# An antibody Fv against a nuclear transport factor 2 family protein

An aspartate on one of the target's strands meets three consecutive residues of the antibody's CDR-H3 loop, with more acidic side chains nearby and a helical flank beyond. The target is a nuclear transport factor 2 family protein from Streptomycetaceae, possibly a single domain of it. However plausible they look, the structures and binding effects here are computed predictions, not measurements.

Target: MGMDQVALEAALHDAEQRLQAAVRSGDAQALDLLLDDRVIYTGPDGSTMTKEEDLGAHRSRTLAVEVFDQQDLHVTVVDSTGITRVLAGLEGTAGGHPFKARLRYTRTWIHADGTWRVLAAHASAVPDLG

Starting Fv: VH: QVQLKQSDAELVKPGASVKISCKASGYTFTDYNMHWVKQKPEQGLDWIGYILTYSGYTKYNEKFKDKVTLTADKSSSTASMHLNSLTSEDSAVYFCKRGSWTLDYWGQGTTLTVSS VL: DILMTQSHKFMSTSVGDRVSITCKASQDIKRDLAWYQQKPGRSPKVLIYSRSKRHTGVPDRFTGSGSGTDFTLTISNVQSEDLTDYFCQQYLIYPYTFGVGTKLELK

Structure prediction before any mutation:
């Protein structure tokens, strides 16, 4: 539990920040390194995306997240499993339509071969509190 | 309304320690990170670090990690910054800032003067 | 650490003018650039985030632009209340870093 747990938690904090930066820049190469090949993202409308669909949306800019403004972050690590819960304000375009939303993400990460990768993610809409 | 109220200006001697507080009101304290920033007139702004107010997890700018300790008290909705081993280089205005660009809220600043 | 350089500490202008304040990052910071305004004795206020998005309530005369490492805050039709300090900040990588600021003053 000691130093290995602390190091894994610190690494997950860093991985979450790298993911957010990659999302804001549409950096599909960085995203590819942070996503497990099996990942499924479930959006706030209940739709799902595979890894290749998610990368494709970023590459084509059919999803462009220009603002990912983290307001809060909770990190939990149990063995090789990590959970990040992120409250964030988002702005961008999706399918040619501008959007502005406040979302709570829950991401499940796995640690393997010295790195954290996202295995599952879900976003829910929350009210904008000002 | 959202408000971050910081403690009053401090005049302290070299070698002492000081605690600067930032009391939050008008929102759920544990829903937002708290950042701290140092401002000296000739050097501008330095980001000190942040605290996740729910868990107490901290991230420090390396240049401050041995100078500063950040804490958060959920029961009083107060974030605090402790500075140790004060020197004249620590004389500055210190700000707390709620972690968000789209919801941009700052404390009013606390002036720290370290004088012999 | 990413160095943010504002090459002009002071710039002189007149009410009604157009002025451009520059900021250079020591490496590519993508869109992760904010501009702040700070009046004497007050805390900073965000004017621009995500390189070019105006914060709520910021007048249209403030525009942010740039790419790669070179960024500009342009103030068209300068007003007397605009004669104050402006800072850029990157937030791509910790530690967050700021430019030393540019003070606009009356010519």
């Amino acid at each position: 539990m000691g130093m290995d747990q602390v190091a894994l938690e610190a690494a997950l904090h860093d991985a979450e920040q790298r993911l957010q930066a990659a999302v804001r820049s549409g950096d599909a190469q960085a995203l590819d390194l942070l996503l497990d090949d099996r990942v499924i993202y479930t959006g706030p409308d209940g739709s799902t995306m595979t890894k290749e669909e998610d990368l494709g949306a970023h590459r084509s800019r059919t999803l462009a997240v220009e603002v990912f403004d983290q307001q809060d972050l909770h990190v939990t690590v149990v063995d090789s499993t990590g959970i990040t819960r992120v409250l964030a304000g988002l702005e961008g375009t999706a399918g040619g339509h501008p959007f502005k939303a406040r979302l709570r993400y829950t991401r499940t990460w796995i640690h393997a071969d010295g790195t954290w990768r996202v295995l599952a993610a879900h976003a829910s809409a929350v009210p904008d509190l000002g | 309304q959202v408000q971050l109220k910081q403690s009053d200006a401090e005049l302290v001697k070299p070698g002492a320690s000081v605690k600067i507080s930032c009391k939050a009101s008008g929102y759920t304290f544990t829903d937002y990170n708290m950042h701290w920033v140092k401002q000296k007139p000739e050097q501008g702004l330095d980001w000190i670090g942040y605290i996740l107010t729910y868990s107490g997890y901290t991230k420090y700018n390396e240049k401050f990690k041995d100078k500063v300790t950040l804490t958060a008290d959920k029961s009083s909705s107060t974030a605090s910054m402790h500075l140790n081993s004060l020197t004249s280089e620590d004389s500055a205005v210190y700000f707390c800032k709620r972690g968000s660009w789209t919801l941009d809220y700052w404390g009013q600043g606390t002036t720290l003067t370290v004088s012999s | 650490d990413i160095l943010m350089t504002q090459s002009h500490k002071f710039m002189s202008t007149s009410v009604g003018d157009r002025v451009s304040i520059t900021c250079k990052a020591s490496q590519d910071i993508k869109r992760d650039l904010a501009w702040y305004q700070q009046k004497p004795g007050r805390s900073p206020k965000v004017l621009i985030y995500s390189r070019s998005k105006r914060h709520t309530g910021v007048p249209d005369r403030f525009t942010g632009s740039g790419s790669g490492t070179d960024f500009t805050l342009t103030i068209s039709n300068v007003q007397s209340e605009d004669l104050t300090d402006y800072f850029c900040q990157q937030y791509l990588i910790y530690p967050y870093t700021f430019g030393v600021g540019t003070k606009l003053e009356l010519k």

Numbering runs sequentially along each chain. Residues marked VH or VL are the binder's, and all others are the target's. Each candidate is built from, and compared with, the best design so far, called the parent.

## The helical flank and the central strand

Q: VH Tyr57 packs against His13, and VH Ser100 hydrogen-bonds to Asp69. Do VH Tyr57→Lys and VH Ser100→Asp together make a better or a worse binder?

A: A far worse one, by prediction, with no reliable pose. Placing a carboxylate beside Asp69 and removing an aromatic contact could both hurt, but their effects cannot be separated.

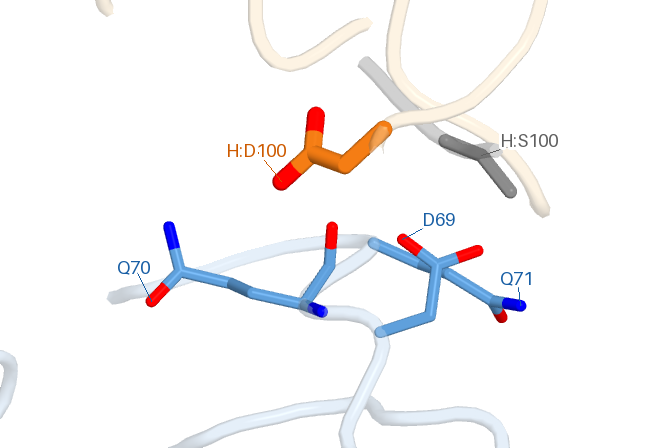
VH Ser100→Asp near Asp69, Gln70 and Gln71, with the old side chain gray, the new one orange and target residues blue. Only one of the repeated predictions is pictured each time, with dashes for its possible hydrogen bonds; some don't hold up in repeat predictions, and the text doesn't count them.

Q: VL Tyr94, in CDR-L3, rests against Gln17. Is VL Tyr94→Trp a gain-of-affinity change?

A: Yes, predicted affinity improves, and this candidate becomes the parent. The tryptophan makes no lasting contact with the target, so the contacts leave the gain unexplained.

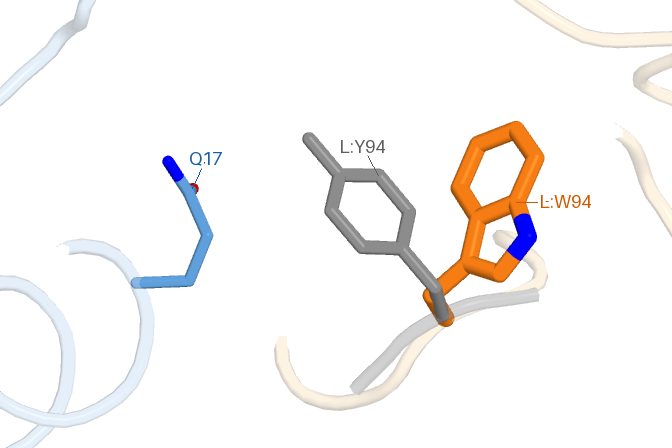
VL Tyr94→Trp beside Gln17.

## The acidic side chains

Q: VH Thr102, in CDR-H3, packs on Asp69 and hydrogen-bonds to it through both backbone and side chain. Would I regret ordering VH Thr102→Gln?

A: Not really; predicted binding is about the same, and the parent stays. Glutamine keeps the backbone bond and packing at Asp69, touches Gly89 and moves its side-chain bond to Glu91. VL Lys53 meanwhile loses its packing and salt bridge with Glu91, so gains and losses may cancel.

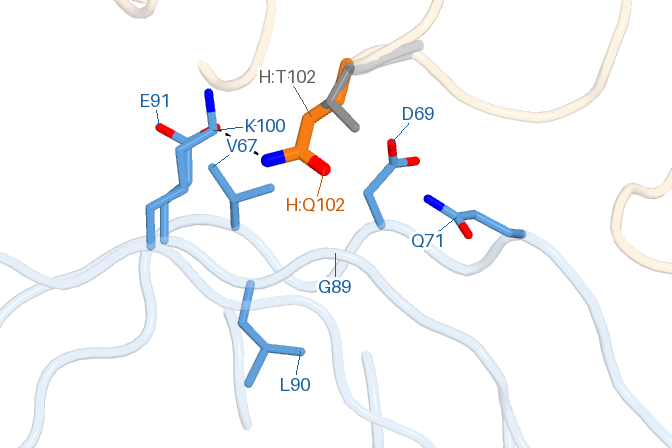
VH Thr102→Gln among Asp69, Gly89, Glu91 and their neighbors.

Q: VH Lys59 forms a salt bridge with Asp14, and VL Arg31 packs on Glu66. Which way, if any, do VH Lys59→Gly and VL Arg31→Asp move binding?

A: Sharply downward in the prediction, which finds no convincing pose. Both changes remove a positive charge facing an acid, and one substitutes a negative charge. Lost charge complementarity is a likely cause, though neither change is tested alone.

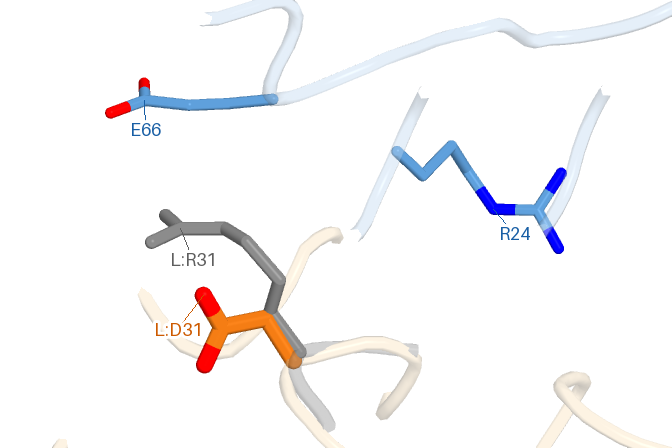
VL Arg31→Asp near Arg24 and Glu66, with the candidate laid onto the parent's pose.

Q: VH Thr102 still has its two hydrogen bonds and packing at Asp69. If VH Thr102→Lys were built, would it beat the parent?

A: Probably not; it is predicted to fall far short. Only the backbone bond survives. Despite the nearby acids, lysine forms no salt bridge, so it apparently brings a charge without a partner.

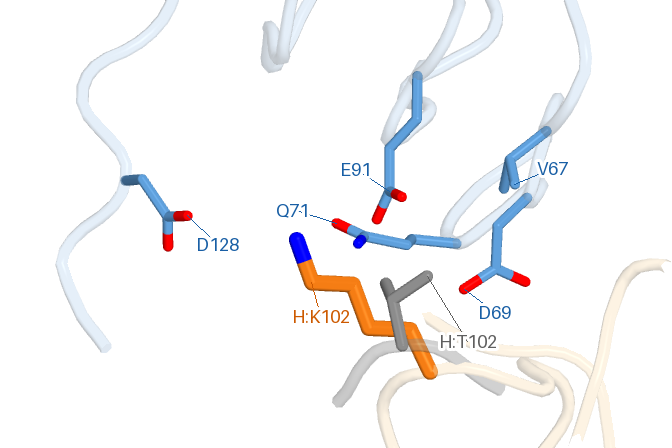
VH Thr102→Lys near Asp69, Glu91 and Asp128.

Q: Is VH Thr102→Ala, at that same contact with Asp69, an upgrade?

A: No, it is a large predicted downgrade, without a dependable pose. Alanine has no polar group to offer. Threonine and glutamine each hydrogen-bond to an acid through their side chains, which suggests that this position needs such a bond.

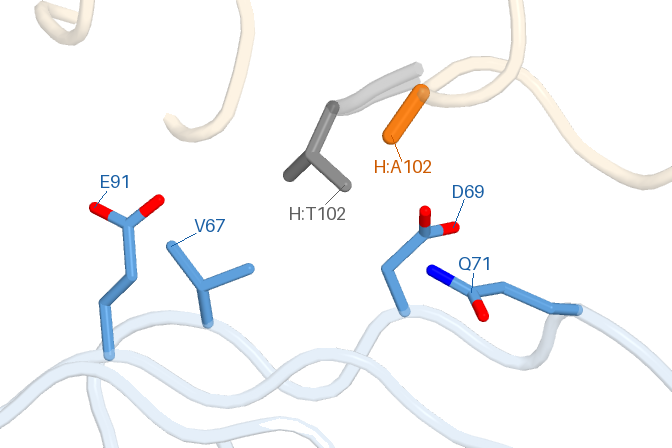
VH Thr102→Ala near Val67, Asp69, Gln71 and Glu91.

## CDR-H1 and the flanks of CDR-H3

Q: VH Thr28, in CDR-H1, has no steady contact with the target. Does VH Thr28→Asn make the binder better or worse?

A: Neither; the prediction is comparable, and the parent is kept. Asparagine also stays clear of the target, which probably explains the indifference.

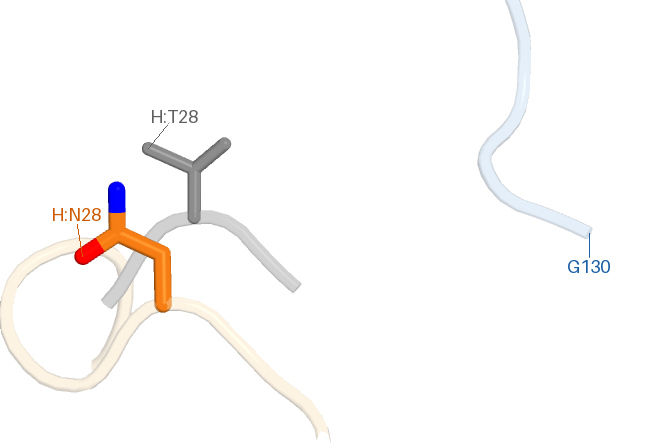
VH Thr28→Asn with Gly130 nearby.

Q: In the parent, VH Asp31 lies against Leu87. Does VH Asp31→Phe gain affinity?

A: No, it reduces predicted affinity. The ring loses the Leu87 contact and only grazes Gln71 and Asp72. A large hydrophobic group seems poorly suited to these mostly polar surroundings.

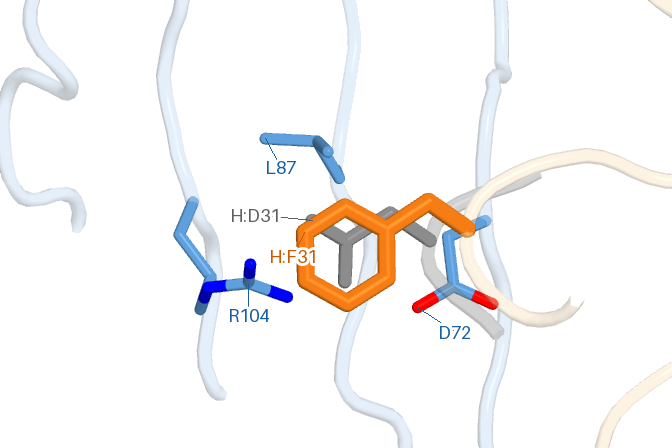
VH Asp31→Phe near Asp72, Leu87 and Arg104.

Q: VH Leu103, in CDR-H3, just brushes Asp69, Gln71 and Asp128. Is VH Leu103→Glu an order I would regret?

A: Not especially; computed binding is essentially level, so the parent stands. Glutamate merely skims Gln71, and is probably too peripheral for its charge to matter much.

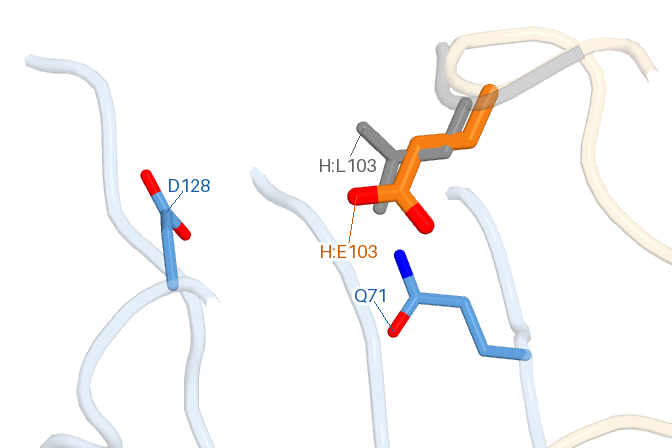
VH Leu103→Glu near Gln71 and Asp128.

Q: VH Gly99, at the start of CDR-H3, makes faint contact with Gln70 and Gln71. In what direction does VH Gly99→Pro shift binding?

A: Downward, according to the model. Proline does pack on Gln71, but its ring restricts the backbone and may strain the loop that holds Asp69. An added contact need not be a gain.

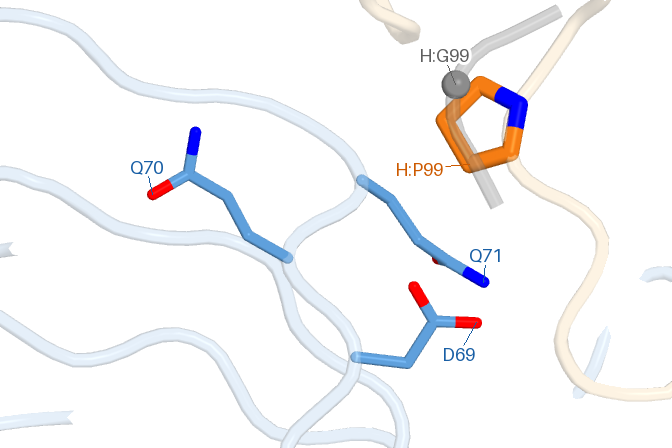
VH Gly99→Pro beside Asp69, Gln70 and Gln71.

## Along the target's strands

Q: VH Tyr54, in CDR-H2, packs on His74. VL Lys53, in CDR-L2, lies against Glu66, Val67 and Glu91 and forms salt bridges with both glutamates. Would a candidate with VH Tyr54→Asn and VL Lys53→Arg outdo the parent?

A: Most likely, yes; predicted binding improves, and both changes carry forward. Asparagine still packs on His74 and adds hydrogen bonds to Asp72, His74 and the Leu73 backbone. Arginine keeps both salt bridges and the packing on Val67 and Glu91. An amide, both donor and acceptor, plausibly suits this polar strand, but the credit belongs to the pair.

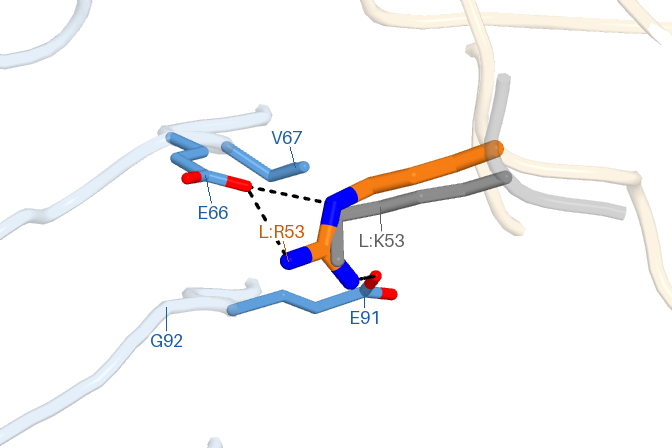
VL Lys53→Arg among Glu66, Val67, Glu91 and Gly92.

Q: VH Gly99 remains in light contact with Gln70 and Gln71. Is VH Gly99→Tyr an upgrade?

A: No, the model makes it a severe downgrade, although tyrosine packs on Gln70. With proline also losing, the loop probably depends on glycine's small size or backbone freedom.

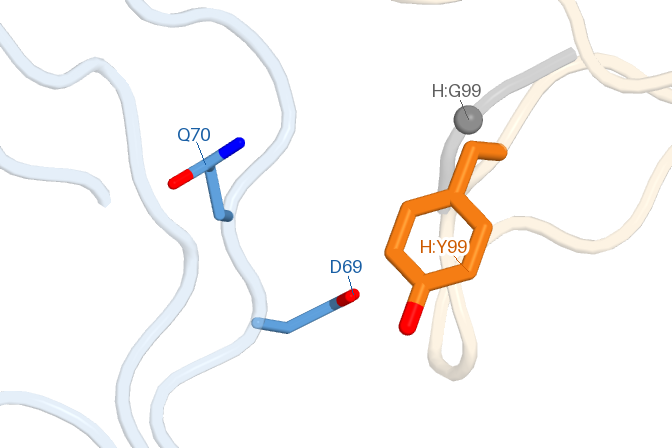
VH Gly99→Tyr beside Asp69 and Gln70.

Q: VH Thr30, in CDR-H1, hardly reaches Asp72. Is the binder better or worse with VH Thr30→Asn?

A: Neither, as predicted, and the parent is unchanged. Asparagine is just as marginal at Asp72. Neighboring VH Asp31 gains a salt bridge with Arg104, with no apparent net benefit.

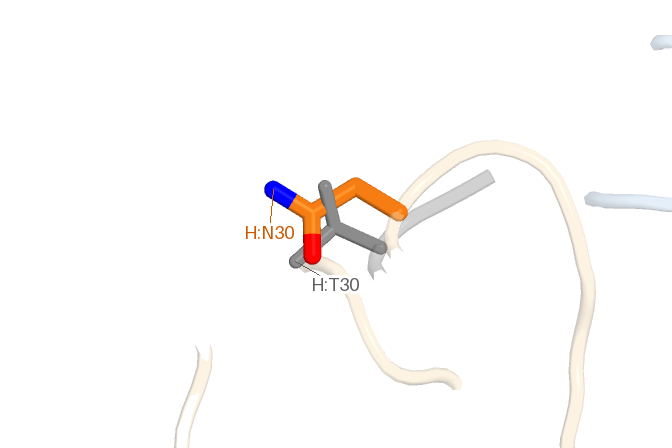
VH Thr30→Asn, with no target residue close enough to draw.

Q: VH Asn33, in CDR-H1, shares a backbone-to-backbone hydrogen bond with Gln71. Does VH Asn33→Asp raise affinity?

A: Yes, expected affinity rises, making this the new parent. Aspartate preserves that bond and adds one to Gln70. The new bond seems to outweigh the like charge on nearby Asp72.

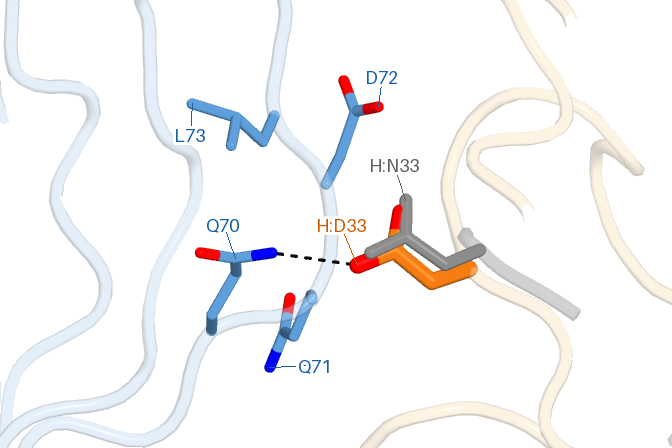
VH Asn33→Asp along Gln70, Gln71, Asp72 and Leu73.

Q: The framework residue VL Tyr49 packs on Val67 and Glu91 and hydrogen-bonds to Glu91, while VL Ser50 bonds to the Glu66 backbone. Would I regret ordering VL Tyr49→His with VL Ser50→Trp?

A: Probably; modelled binding gets much worse. Histidine loses Glu91 and scarcely meets Val67. Tryptophan keeps the backbone bond and packs on Glu66, but VL Arg31 loses its packing and salt bridge there. The shorter ring, crowding by the indole, or both could be responsible.

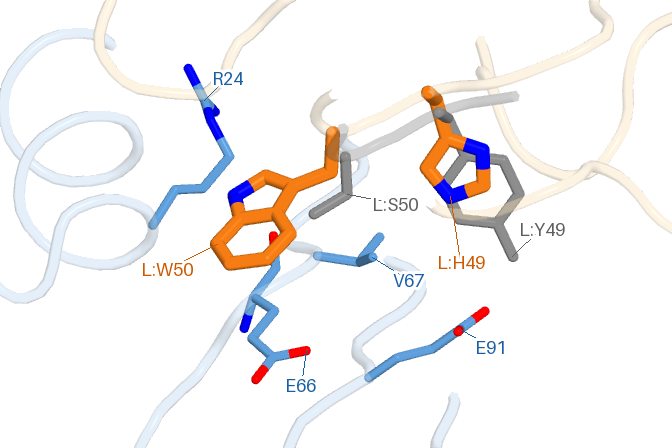
VL Tyr49→His and VL Ser50→Trp near Arg24, Glu66, Val67 and Glu91.

Q: VH Asn54 bonds to Asp72 and the Leu73 backbone and packs on His74, while VL Lys30 rests on Ser25. Where do VH Asn54→Ser and VL Lys30→Leu take binding?

A: Downward, by prediction. Serine retains only the Asp72 bond, and leucine is barely in reach of Ser25. VH Asp31 no longer sits close to the like charge of Asp72, yet the thinner contacts at either changed position may outweigh that relief.

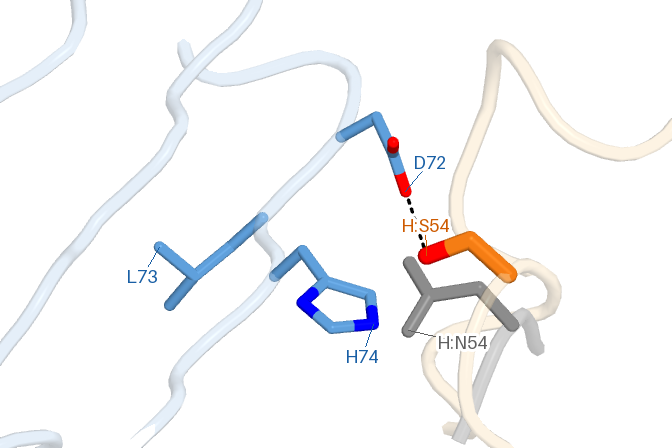
VH Asn54→Ser beside Asp72, Leu73 and His74.

Q: VH Leu103 now grazes Asp69, Gln71 and Gly130. Assuming VH Leu103→Pro were built, would it beat the parent?

A: Probably not; they are predicted to be even, and the parent stays. Proline has no persistent target contact. VH Asp31 gains a backbone hydrogen bond to Gln71 while VH Thr102 loses its packing on Asp69, perhaps an equal trade.

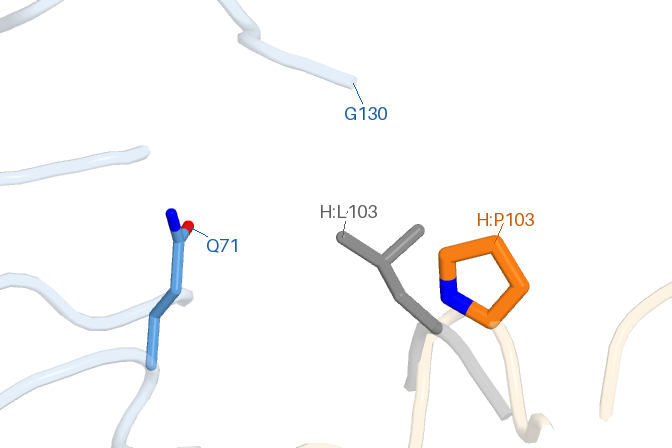
VH Leu103→Pro near Gln71 and Gly130.

## What this target wants

The best design carries VH Asn33→Asp, VH Tyr54→Asn, VL Lys53→Arg and VL Tyr94→Trp. It is predicted to bind far better than the start, with a confidently modelled interface.

Final Fv: VH: QVQLKQSDAELVKPGASVKISCKASGYTFTDYDMHWVKQKPEQGLDWIGYILTNSGYTKYNEKFKDKVTLTADKSSSTASMHLNSLTSEDSAVYFCKRGSWTLDYWGQGTTLTVSS VL: DILMTQSHKFMSTSVGDRVSITCKASQDIKRDLAWYQQKPGRSPKVLIYSRSRRHTGVPDRFTGSGSGTDFTLTISNVQSEDLTDYFCQQYLIWPYTFGVGTKLELK

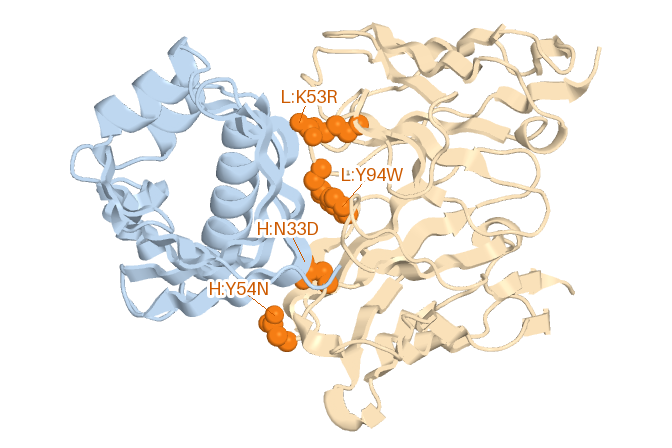
The final complex, with the target pale blue, the binder pale orange and the changed side chains as orange spheres.

The predictions favor a polar grip on the strand from Asp69 to His74. VH Ser100, VH Trp101 and VH Thr102 hold Asp69, and VH 102 appears to need a neutral hydrogen-bonding side chain, threonine or glutamine. Aspartate at VH 33 reaches Gln70, and asparagine at VH 54, favored together with arginine at VL 53, spans Asp72 to His74.

Around that strand, the favored design sets positive charges against acids: VH Lys59 at Asp14, VL Arg31 at Glu66, and VL Arg53 at Glu66 and Glu91. VL Asp32 pairs with Arg24, while VH Tyr57 and VL Tyr49 provide aromatic packing. Support for these comes from the modelled contacts and paired changes. Tryptophan is preferred at VL 94 for reasons the contacts do not reveal.

The predictions advise against proline or tyrosine in place of VH Gly99, lysine or alanine at VH 102, and phenylalanine at VH 31. More tentatively, they disfavor acids at VH 100 or VL 31 and bulk at VL 50. VH 28, VH 30 and VH 103 tolerate the changes tried but offer no predicted gain.